The target is phenol 2-monooxygenase.

Target sequence: MSNYHGDNIFQSIKDMKFEQTISHQCGVTMNDSVEARAIAELMATKPGIKVTYLPAMIRIDGEGKIEFSMPEISEALGREMTPHLFEIFTSTHYGRMVMLDDDTVVLFGDMDAALAYE

Starting minibinder sequence: MTREELEKKIKDFSEKYGVDFSGNPIEGALSMTANLKGKSKEDKKKILREAKEIEELIKKVFLN

Every structure and every verdict on binding here comes from a computed prediction, not from a measurement.

## Trial 1: L36Y

The binder substitution L36Y was predicted to be severely damaging. In the starting design, this loop leucine lay against target V98 and L100 and made a backbone hydrogen bond with target M99. With tyrosine, the binder could not be placed reliably, perhaps because the larger ring did not fit. The starting design remained the running best.

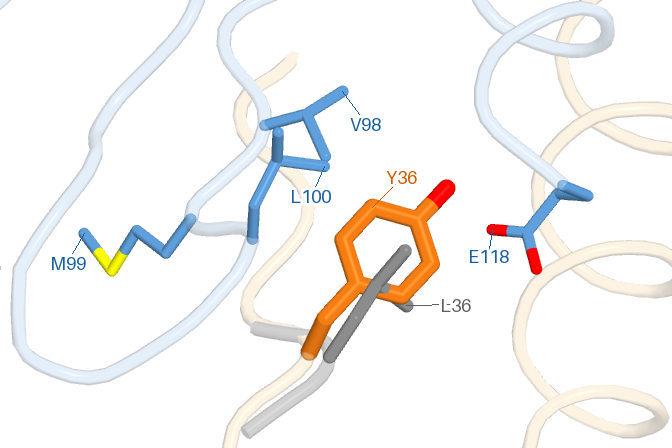
L36Y beside target V98, M99, L100 and E118, with the old side chain gray, the new one orange and target residues blue. Each close-up shows one of several predicted models, with close polar atoms joined by dashes; a bond that most other predictions lack is treated as absent in the text.

## Trial 2: K52D

Predicted affinity rose sharply with K52D, which became the running best. This position in the binder's second helix still touched target M111 and L115, but a salt bridge with target D112 gave way to neighboring like charges, so local chemistry does not explain the gain. An accompanying shift in pose may have helped: binder E7 reached target F10, while binder G23 and N24 gained hydrogen bonds to target S12 and H93, respectively.

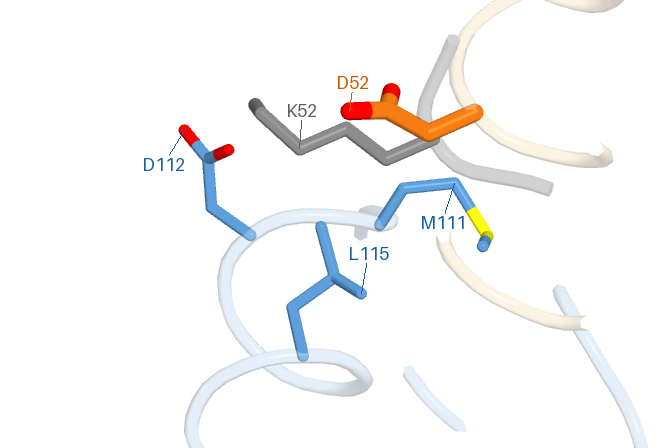
K52D with target M111, D112 and L115.

## Trial 3: R3K+G23D

R3K+G23D was computed to be strongly unfavorable and was dropped. R3, in the binder's first helix, had only grazed target F10, while the backbone of G23, in its first strand, had bonded to target S12. No dependable pose emerged. The new charge at position 23 is a possible cause, but neither substitution was tested alone.

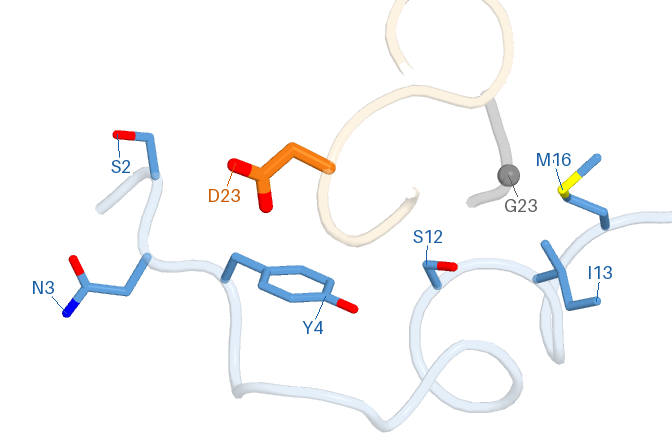
G23D laid onto the earlier pose, near target S12, I13 and M16.

## Trial 4: G28V

With G28V, predicted affinity fell steeply, and the running best stood. The glycine, in the binder's second strand, had just brushed target M16, and valine found no steady partner. The pose moved, costing binder G23 and K45 hydrogen bonds to the target. Valine branches close to the backbone and may have disturbed its local shape.

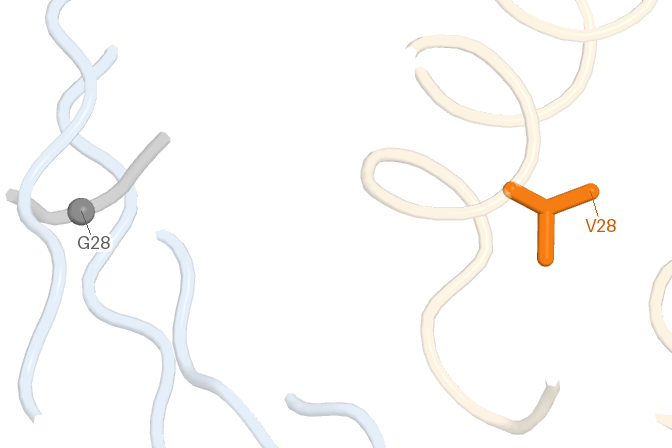
G28V, with the old binder laid onto the new pose and no target residue near enough to draw.

## Trial 5: K44D

K44D was predicted to be highly damaging and was not kept. From the binder's second helix, lysine had donated a hydrogen bond to the backbone of target L100. Aspartate is shorter and cannot normally donate that bond, which may explain why the complex could no longer be modelled with confidence.

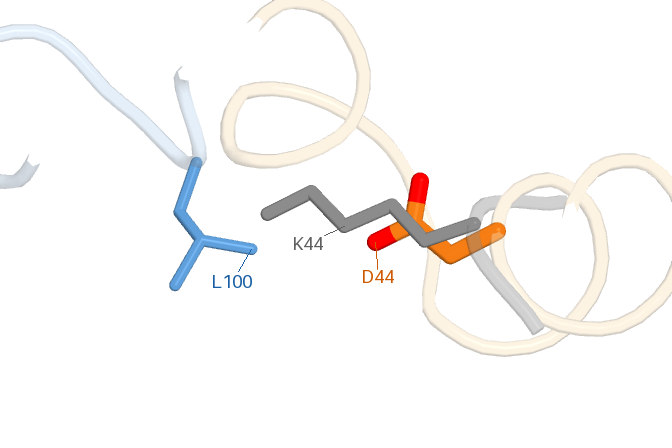
K44D laid onto the earlier pose, beside target L100.

## Trial 6: E27I

Predicted affinity fell far below that of the running best with E27I. This binder loop glutamate had formed a salt bridge with target R59 and rested against target Y94. Isoleucine offered no charge to pair with arginine, and the variant had no well-defined placement.

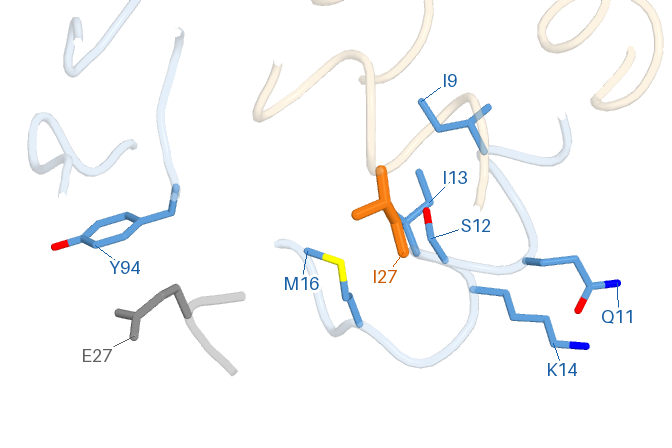
E27I laid onto the earlier pose, with target residues including I9, M16 and Y94.

## Trial 7: E27T

E27T was computed to be unfavorable, though less so than E27I, and glutamate stayed. Threonine held neither target R59 nor Y94, and binder K45 lost its hydrogen bonds to the target backbone. Since a polar and a nonpolar replacement both fared worse, glutamate's charge and reach probably mattered.

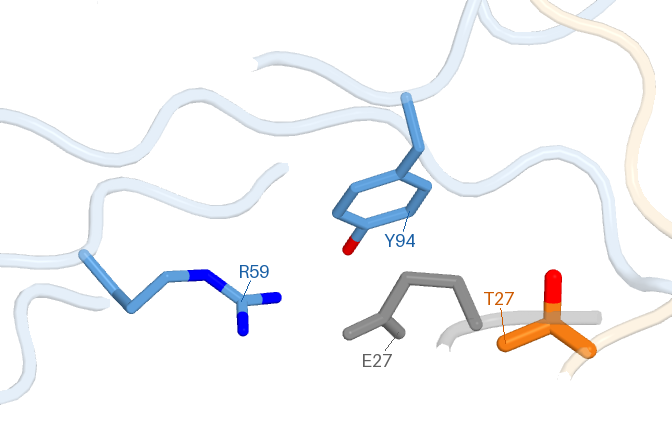
E27T with target R59 and Y94.

## Trial 8: G23Y+G28K

G23Y+G28K was predicted to be advantageous, and both substitutions entered the running best. Binder Y23 traded glycine's bond to target S12 for packing against target M16 and a hydrogen bond to the backbone of target K17. Binder K28 only skimmed target K17, F18 and E19. Both side chains added surface where glycine had offered little, but the credit cannot be divided between them.

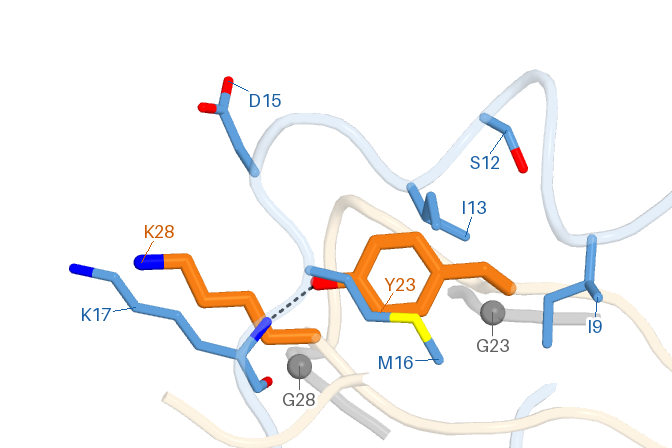
G23Y+G28K near target S12, M16 and K17.

## Trial 9: N24D+K37I

N24D+K37I was predicted to be tolerated, without a gain, and was not carried forward. In the first strand, binder D24 stayed against target Y94 but lost asparagine's hydrogen bond to target H93. Binder loop residue I37 gave up the salt bridge with target D102, reached target P83 and kept its backbone bond with target M99. New nonpolar packing may have offset the polar losses.

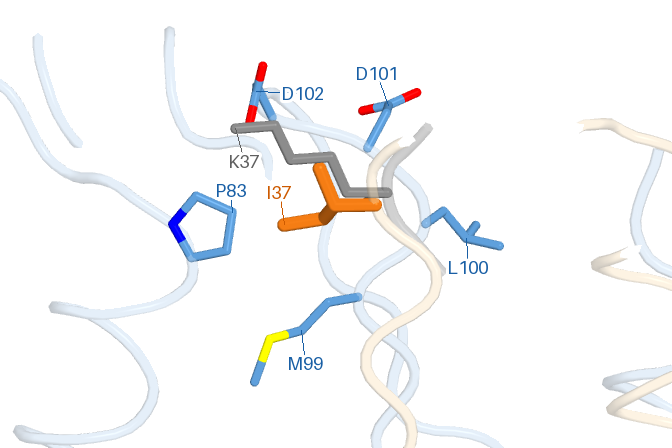
K37I with target P83, M99, D101 and D102.

## Trial 10: M32L+E55M

Predicted affinity held about level with M32L+E55M, leaving the running best unchanged. In the second strand, binder L32 preserved methionine's backbone bonds with target H93, G95 and M97. In the second helix, binder M55 lay against target R96, where glutamate had made a salt bridge. That bridge seemed dispensable in this combination.

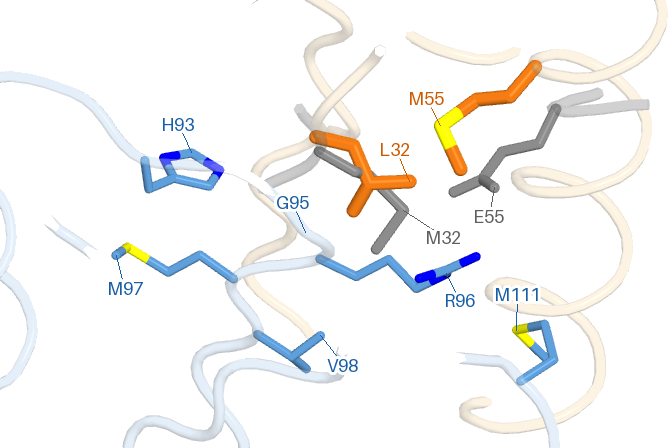
M32L+E55M among target H93, G95, R96, M97 and M111.

## Trial 11: K45W+E55D

K45W+E55D was computed to be roughly neutral and was set aside. In the binder's second helix, W45 packed against target L115, whose backbone the lysine had hydrogen-bonded. Binder D55 retained both the salt bridge with target R96 and the contact with target M111, so the shorter acid apparently reached far enough.

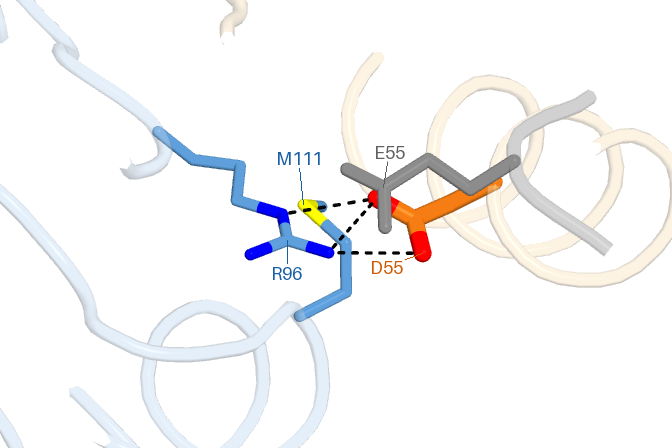
E55D beside target R96 and M111.

## Trial 12: K37S

K37S left predicted affinity essentially unchanged, and the running best kept lysine. Serine replaced the salt bridge to target D102 with a hydrogen bond and maintained the backbone bond with target M99. As with isoleucine, this suggested that the backbone mattered more here than the charge.

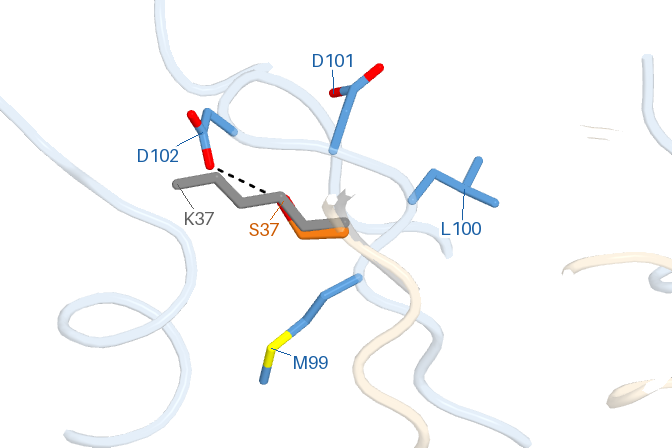
K37S alongside target M99, L100, D101 and D102.

## Trial 13: Y23I

Y23I was predicted to be tolerated but did not displace the running best. Isoleucine lost tyrosine's hydrogen bond to target K17, stayed against target M16 and also touched target S12. Nonpolar bulk therefore seemed sufficient at this binder position.

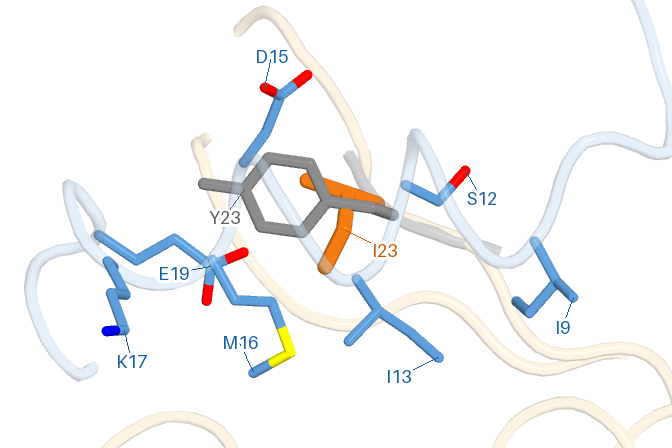
Y23I near target S12, M16 and K17.

## Trial 14: E7L+L30I

Predicted affinity rose with E7L+L30I, giving a new running best. In the first helix, binder L7 lost glutamate's hydrogen bond to target N8 but lay against target Q11 as well as F10. In the second strand, binder I30 made a backbone bond with target G95, where leucine had made only glancing contact. Binder Y23 and K28 also gained bonds to the backbone of target E19 and T21, respectively. Closer strand pairing may have helped, though neither substitution was isolated.

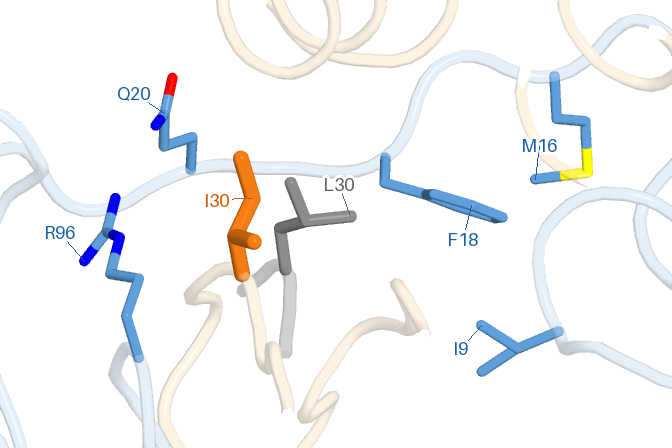
L30I among target I9, M16, F18, Q20 and R96.

## Trial 15: I58Y

I58Y was computed to be unfavorable, so isoleucine was retained. Both side chains touched target F10 from the binder's second helix, and binder I30 even gained contact with target Q20. The contacts do not account for the decline.

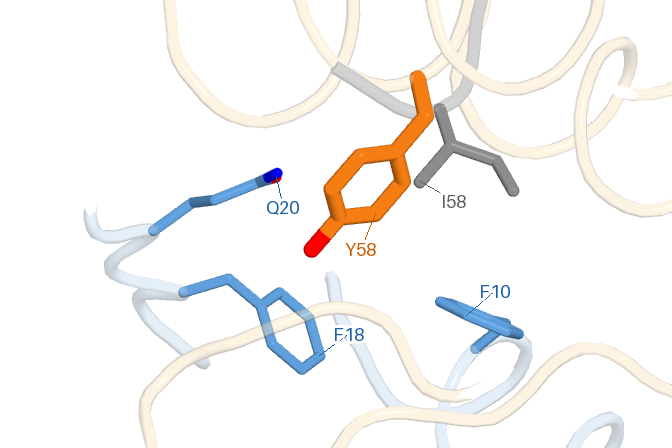
I58Y with target F10, F18 and Q20.

## Trial 16: L48P

With L48P, predicted affinity fell sharply, and the substitution was discarded. Proline kept leucine's contact with target M111 and added target L115, but the pose moved, and binder Y23 and K28 switched hydrogen-bond partners. Proline lacks the backbone amide hydrogen that a helix relies on, so it probably distorted the binder's second helix.

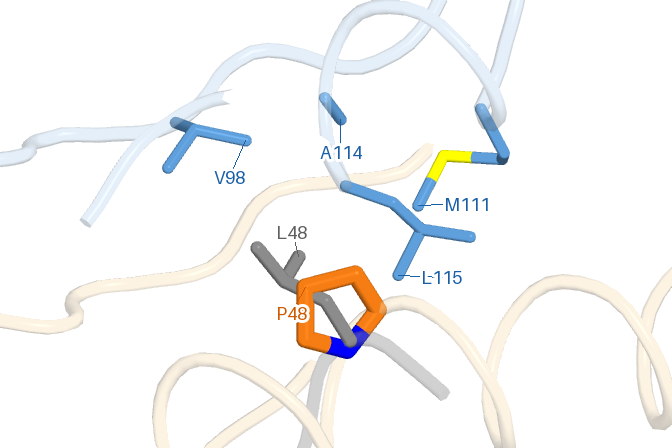
L48P beside target V98, M111, A114 and L115.

## The overall best

The design from trial 14 ranked highest, with predicted affinity far above that of the start. It carried E7L+G23Y+G28K+L30I+K52D.

Final sequence: MTREELLKKIKDFSEKYGVDFSYNPIEKAISMTANLKGKSKEDKKKILREADEIEELIKKVFLN

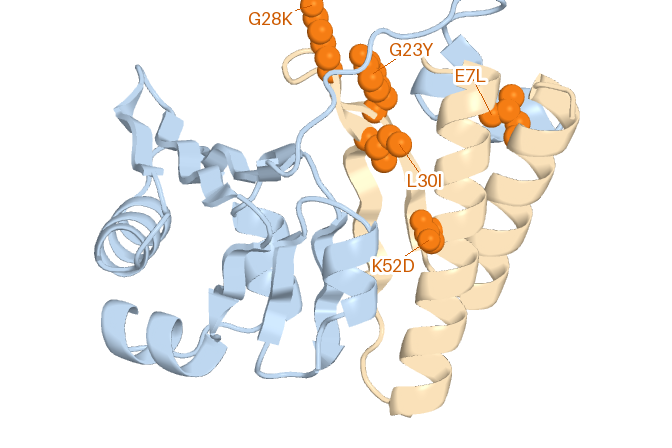
The whole final complex, with the target pale blue, the binder pale orange and side chains that differ from the start as orange spheres.

## What this target wants from a binder

The predictions favor a binder whose backbone, at positions 30, 32, 34, 36 and 37, pairs with the target's along G95, M97 and M99. Around that pairing, they favor leucine at binder position 36 against target V98, lysine at 44 reaching the backbone of target L100, and glutamate at 27 facing target R59. They also prefer aspartate to lysine at binder position 52, despite nearby target D112.

Near the target's F10 and F18, the predictions favor nonpolar bulk: tyrosine or isoleucine at binder position 23, tested alongside lysine at 28, leucine at 7 together with isoleucine at 30, and isoleucine at 58. Binder positions 24, 32, 37, 45 and 55 appear more forgiving, although most were varied only in pairs.

In the binder, the predictions argue against tyrosine at 36 or 58, valine at 28, aspartate at 44, loss of the acid at 27, the R3K+G23D combination, and proline at 48 in the second helix.